A nanobody against 4-amino-4-deoxychorismate mutase

The target was 4-amino-4-deoxychorismate mutase from Actinomycetes, and the binder was a nanobody (VHH).

Target sequence: MATTEPNRSEPEQQLAALRAELDALDEQLLDVVRRRVEVCVRIAHHKSAHGVPMMQPHRIGVVHERAARYGERHGVDREFLRRLYDLIIEETCRVEDLVMGNTPAH

Starting design: QVQLVQSGGGLVQAGGSLRLSCAASVRVSSLNAAGWYRQAPGKQRELVADIFSSGVTLYADSGKGRFTISRDNAKNTVYLQMNRLKPEDTAVYYCHALNLSGPPELAWGQGTQVTVSS

The predicted pose of the binder on its target:
């Protein structure tokens, strides 16, 4: 059976379907960001319990390099990923500081 | 600003049980983490248990297998069920909550004494 010619309602349906697909991906992305932050809380507890320093500069470099290699393999812009992980790491440090540095001492 | 009001605690004999409650001024399901720390005299405050927005739980080794953290979203309350209590569990227990939905906030309850007699 031959496909029907597109019309105005069909292009609108296609755009709506693509937007729905994007919305679903955005939900996954937001959920992963939330879950990643919550893993950082668990990491902060581990660091506090075992005397591991809050700042680990070597780990920051590893995360950036991993993101850059991913972008090269999968066609995601290197500078975009660098800026993305700058924001992610900034939030990670802020959360770890909050959890480790604001525990009341008595 | 998240307000946390604790209840429960008290004196109990070794082997006994207690349930600690922590009522929040916001929906507990929206908190990134909520749970308890404890502090014994002369010791640093230590994690006891956390429950995360996802429902994932985390227990310190000292209470693993004996303590259960849970939440009741309808009552905006987090619970710590402590079973088979030992004298070593004697401490002030502090409820805490992490809220990142606005300006980042780590809130603490007022503390409640748990004393386990031998």

The site was largely helical, comprising target residues from Arg34 to His50 and from Glu91 to Asn102, with a loop beyond. Numbering is sequential along each chain and follows no antibody scheme. All structures and outcomes described here were computed, and none was measured experimentally. Each trial made one edit to the running best, initially the starting design, and was compared with it.

Trial 1. After L58Y, in CDR2, the predicted affinity was higher, and the edit was carried forward. Like leucine, tyrosine lay against target Arg42 and His45, where its flat ring may have offered a better stacking surface. Binder Asp50 also came to pack against His45, while framework Tyr37 lost contact with it.

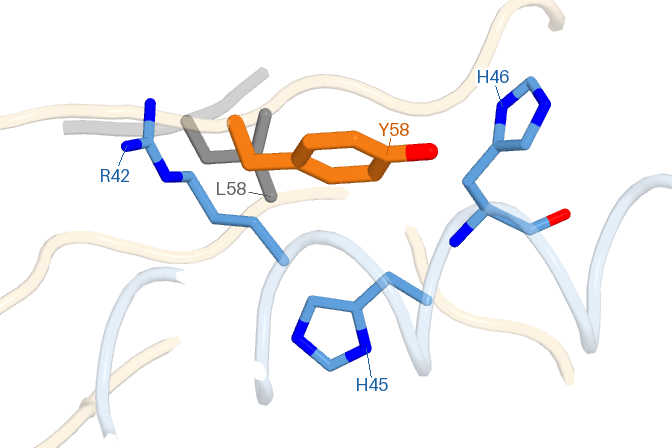
L58Y beside target Arg42, His45 and His46, with the old side chain gray, the new one orange and target residues blue. Dashes in these pictures mark polar contacts in a single prediction; the text follows the consensus of the predictions, so the two can differ.

Trial 2. The outcome of F52R, in CDR2, was a large loss of predicted binding, and Phe52 was retained. Its ring had rested on target Glu38, Val41 and Arg42, whereas the variant could not be placed reliably. A flexible, charged side chain probably suited neither the valine nor the neighbouring arginine.

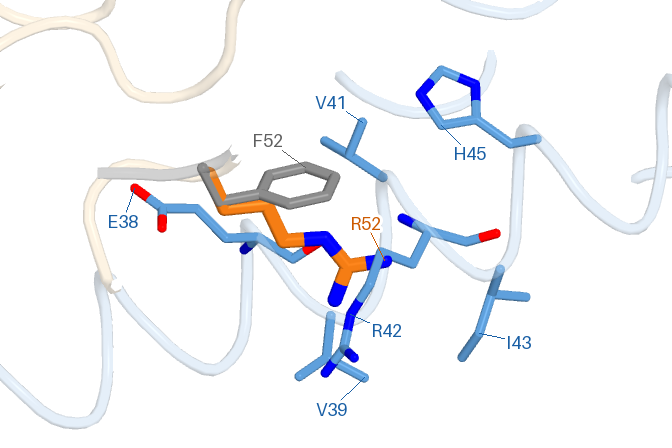
F52R, laid onto the earlier design's pose, with target Glu38, Val41, Arg42 and His45.

Trial 3. The predicted affinity of the N32S variant, set against the running best, came out behind, and this CDR1 edit was dropped. Asparagine had packed and hydrogen-bonded against target Glu38, which the shorter serine scarcely reached. New bonds from binder Tyr37 and Ser54 apparently did not compensate.

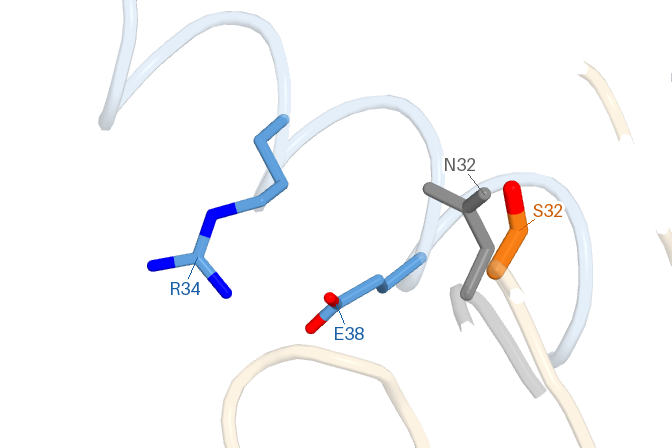
N32S with target Arg34 and Glu38.

Trial 4. The effect of F52W on modelled binding was strongly negative, so phenylalanine stayed. Its contacts with target Glu38, Val41 and Arg42 gave way to an uncertain binding arrangement. Aromatic character was evidently insufficient, perhaps because the larger indole did not fit.

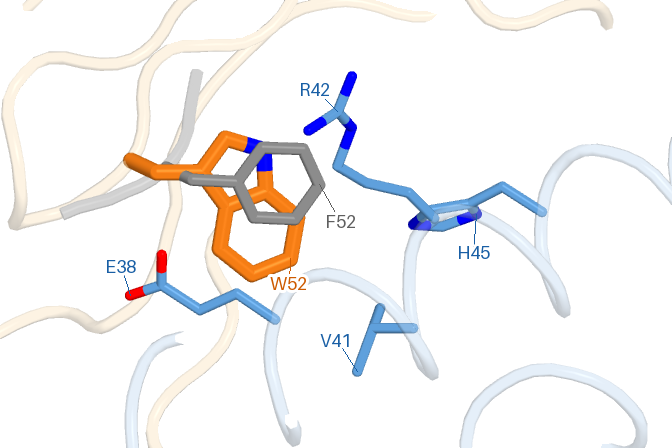
F52W with target Glu38, Val41, Arg42 and His45.

Trial 5. With S53D, in CDR2, the expected affinity fell sharply, and the edit was discarded. Serine had hydrogen-bonded to target Arg34 and Glu38, but the variant had no dependable placement. Although aspartate might have paired with the arginine, repulsion from the glutamate plausibly prevailed.

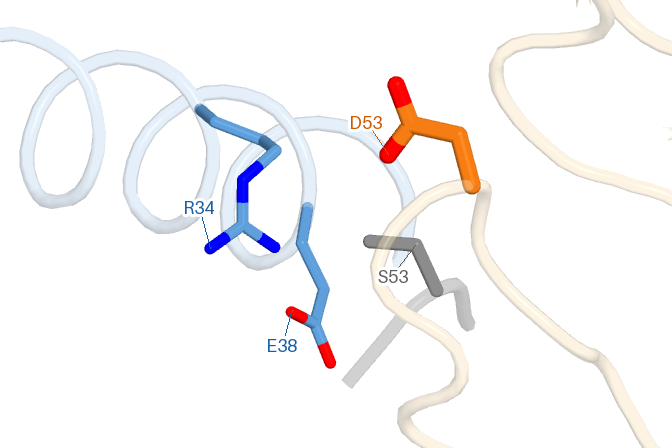
S53D with target Arg34 and Glu38.

Trial 6. Introducing D50G, in CDR2, gave looser predicted binding, and Asp50 was kept. Glycine, having no side chain, gave up the hydrogen bond and packing with target His45. Binder Tyr37 regained that histidine, but Asn32 lost target Glu38 and Ser53 lost its bond to target Arg34, suggesting that the aspartate helped to position the binder.

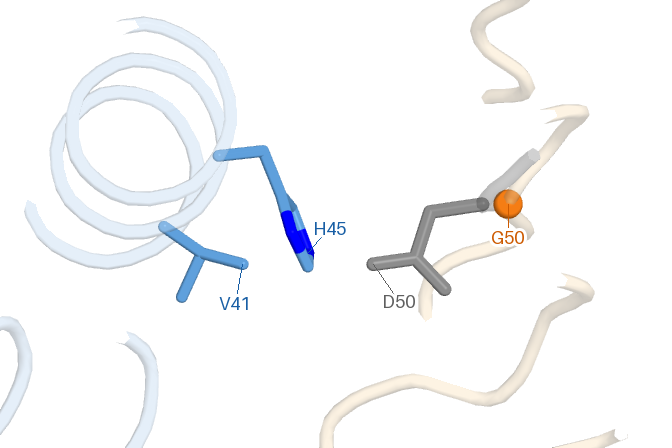
D50G with target Val41 and His45.

Trial 7. After N32K, the predicted affinity was much lower, and the running best stood. Asparagine's contacts with target Glu38 were replaced by no well-defined complex. Lysine could in principle have paired with that glutamate, but its long, positive side chain may have been ill suited to a surface also bearing target Arg34 and Arg35.

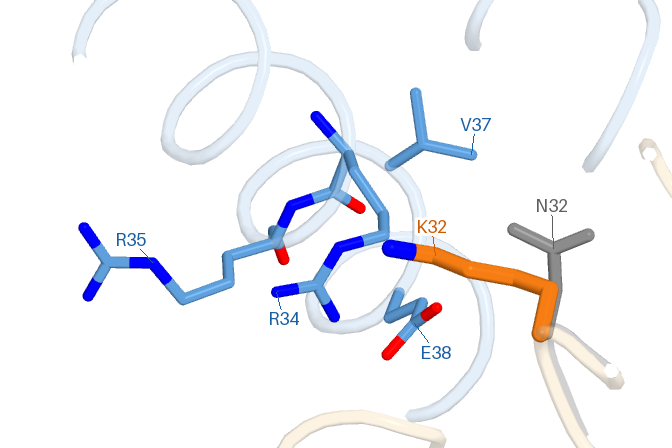
N32K, laid onto the earlier design's pose, with target Arg34, Arg35, Val37 and Glu38.

Trial 8. The outcome of L106H, in CDR3, was a gain in predicted binding, and the edit joined L58Y in the running best. Leucine had only packed against target Leu98 and Asn102; histidine hydrogen-bonded to the backbone of the former and to the latter, probably making better use of their polar groups. Elsewhere, binder Ser54 formed hydrogen bonds to target Glu38 as Asn32 withdrew from it.

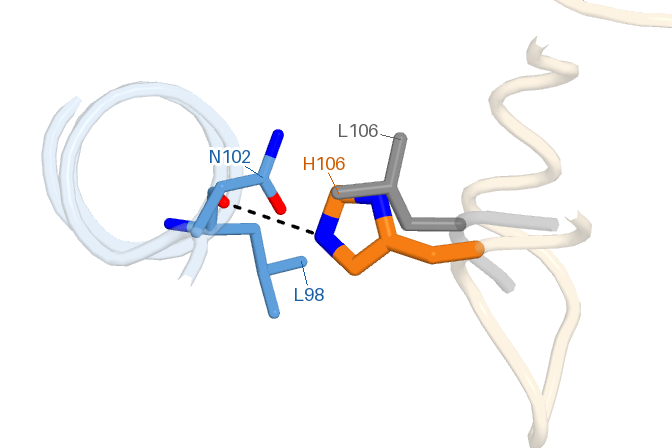
L106H with target Leu98 and Asn102.

Trial 9. The modelled affinity of the F52L variant came out far behind the running best, and the edit was rejected. Leucine touched the same target residues, Glu38, Val41 and Arg42, yet binder Ser53, Tyr58 and Leu98 each lost a contact. Together with the arginine and tryptophan variants, this suggested that phenylalanine's particular size and shape seated the surrounding interface.

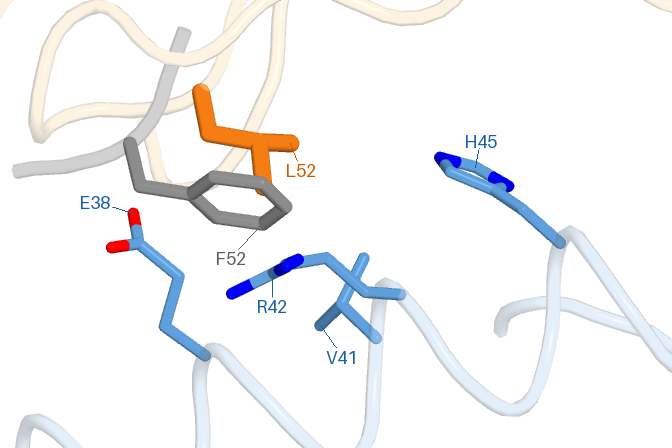
F52L with target Glu38, Val41, Arg42 and His45.

Trial 10. The effect of H106E on predicted binding was strongly negative, and histidine remained. It had bonded to target Asn102 and the backbone of target Leu98, whereas the variant's position was unresolved. Glutamate cannot ordinarily donate a hydrogen bond to a backbone carbonyl, and its charge was probably less tolerable here than even the original leucine.

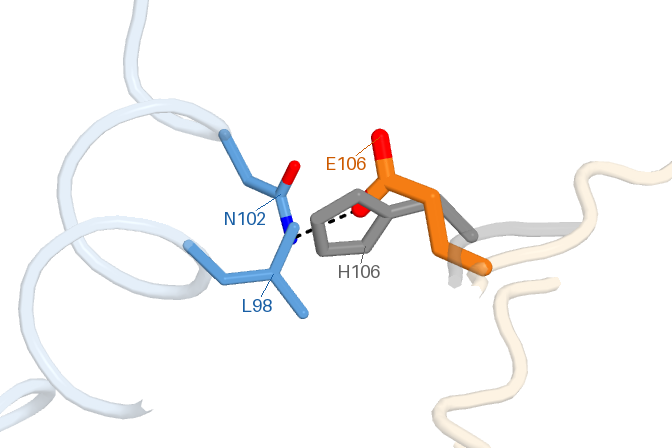
H106E with target Leu98 and Asn102.

Trial 11. With N32L, the expected affinity rose, and the edit was carried forward. Asparagine had by then only grazed target Glu38, while leucine packed against both Val37 and Glu38. A medium-sized nonpolar side chain seemed to suit this patch better than short serine or charged lysine. Binder Glu105 also gained a salt bridge to target Arg94, which may have contributed.

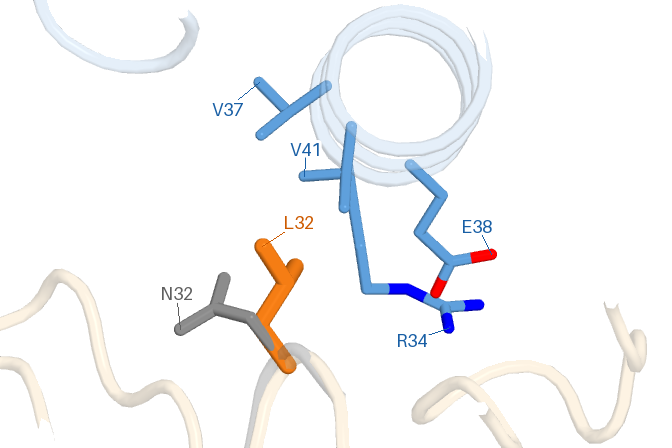
N32L with target Arg34, Val37, Glu38 and Val41.

Trial 12. Introducing G102N, in CDR3, gave looser modelled binding, so glycine was retained. Neither residue made lasting contact with the target, but binder Glu105 lost its salt bridge and Leu32 its packing on target Glu38. The effect was presumably indirect, perhaps because the loop needed glycine's backbone freedom.

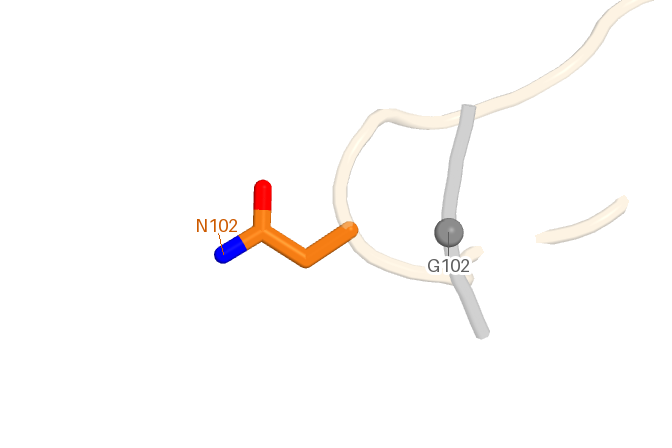
G102N, with no target residue close enough to be drawn.

Trial 13. After S53G, the predicted affinity was about the same, and the edit was not adopted. Glycine lost serine's hydrogen bond to target Arg34 but preserved the backbone bond to Glu38. The hydroxyl thus appeared dispensable, implying that aspartate had done harm through the charge or bulk it added.

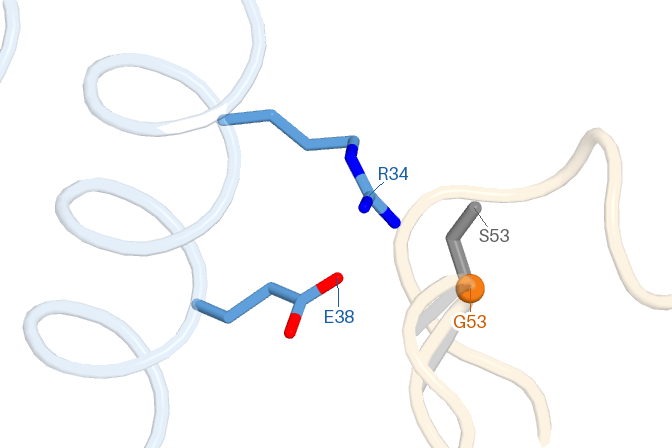
S53G with target Arg34 and Glu38.

Trial 14. The outcome of P104L, in CDR3, was no real change in predicted binding, and proline stayed. Neither side chain engaged the target consistently in this design, which may explain the tolerance. The backbone bond from binder Leu100 to target Arg94 disappeared without evident cost.

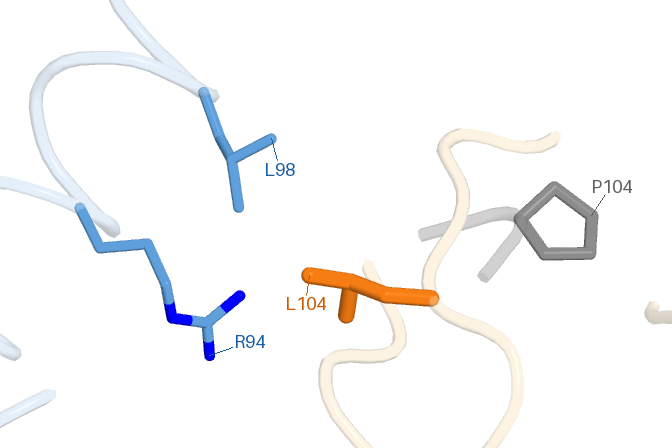
P104L, with the old binder laid onto the new pose, beside target Arg94 and Leu98.

Trial 15. The predicted affinity of the S54K variant came out far behind the running best, and this CDR2 edit was discarded. Serine had bonded to target Glu38 through both backbone and side chain; lysine instead lay against target Arg34, bringing like charges together. The hydrogen bonds of binder Ser53 were also rearranged, suggesting that the loop had been displaced.

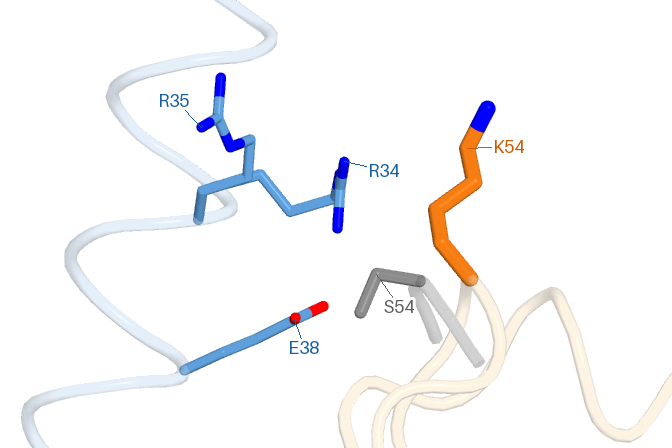
S54K with target Arg34, Arg35 and Glu38.

Trial 16. The effect of E105D, in CDR3, on modelled binding was essentially neutral, and glutamate was kept. The shorter aspartate still packed against target Leu98 but no longer formed the salt bridge to target Arg94. That pairing therefore seemed to contribute little, and was unlikely alone to explain the results at positions 32 and 102.

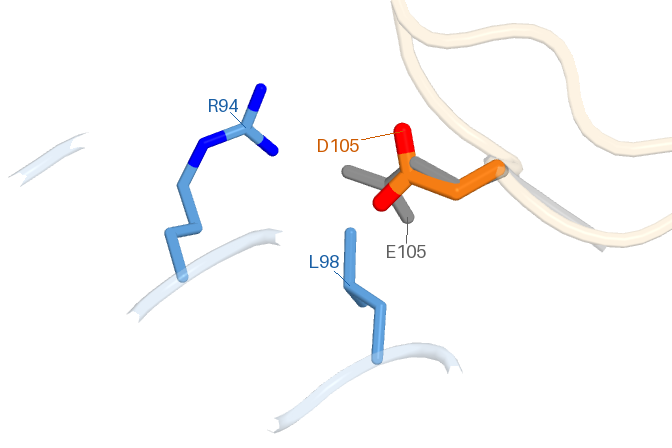
E105D with target Arg94 and Leu98.

Trial 17. With L98R, in CDR3, the expected affinity fell steeply, and leucine was retained. It had only brushed target Val41 and Val99, yet the variant could not be positioned with confidence. Such light contacts hardly explained the loss, though a bulky charge between nonpolar residues may have obstructed the interface.

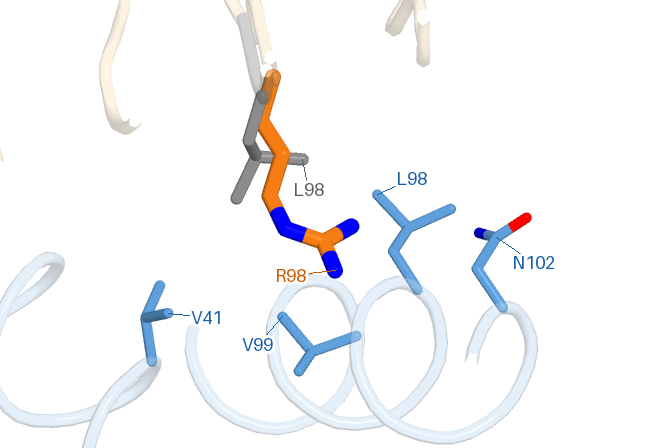
L98R with target Val41, Leu98, Val99 and Asn102.

The overall best design carried L58Y, L106H and N32L. It was predicted to bind far better than the starting design, although its interface was modelled with only moderate confidence.

Final design: QVQLVQSGGGLVQAGGSLRLSCAASVRVSSLLAAGWYRQAPGKQRELVADIFSSGVTYYADSGKGRFTISRDNAKNTVYLQMNRLKPEDTAVYYCHALNLSGPPEHAWGQGTQVTVSS

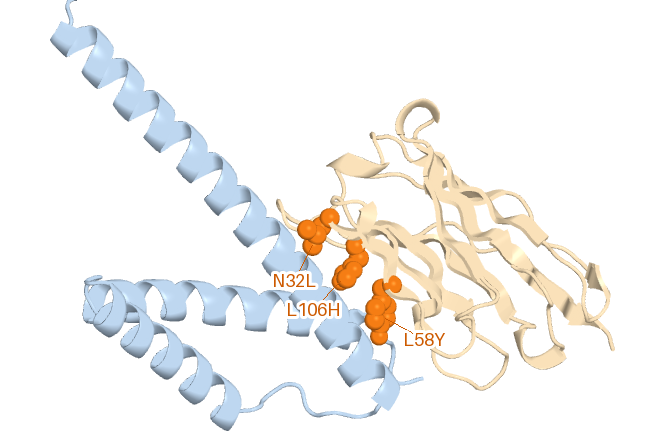
The final complex, with the target pale blue, the binder pale orange and the side chains that differ from the start as orange spheres.

The predictions favored an interface centred on the target helix running from Arg34 to His45. There they preferred phenylalanine at binder position 52, against target Glu38, Val41 and Arg42; tyrosine at 58, against Arg42 and His45; aspartate at 50, bonded to His45; and leucine at 32, against Val37 and Glu38. Small, uncharged residues at binder positions 53 and 54 allowed hydrogen bonding to target Glu38. In CDR3, they favored histidine at 106, bonded to the backbone of target Leu98, together with leucine at 98 and glycine at 102. Binder positions 104 and 105 tolerated the edits tried.

The predictions disfavored new charges at binder positions 32, 52, 53, 54, 98 and 106, even where an opposite charge lay nearby. They also argued against shortening the side chains at 32 and 50, and against exchanging Phe52 for either a larger ring or an aliphatic side chain.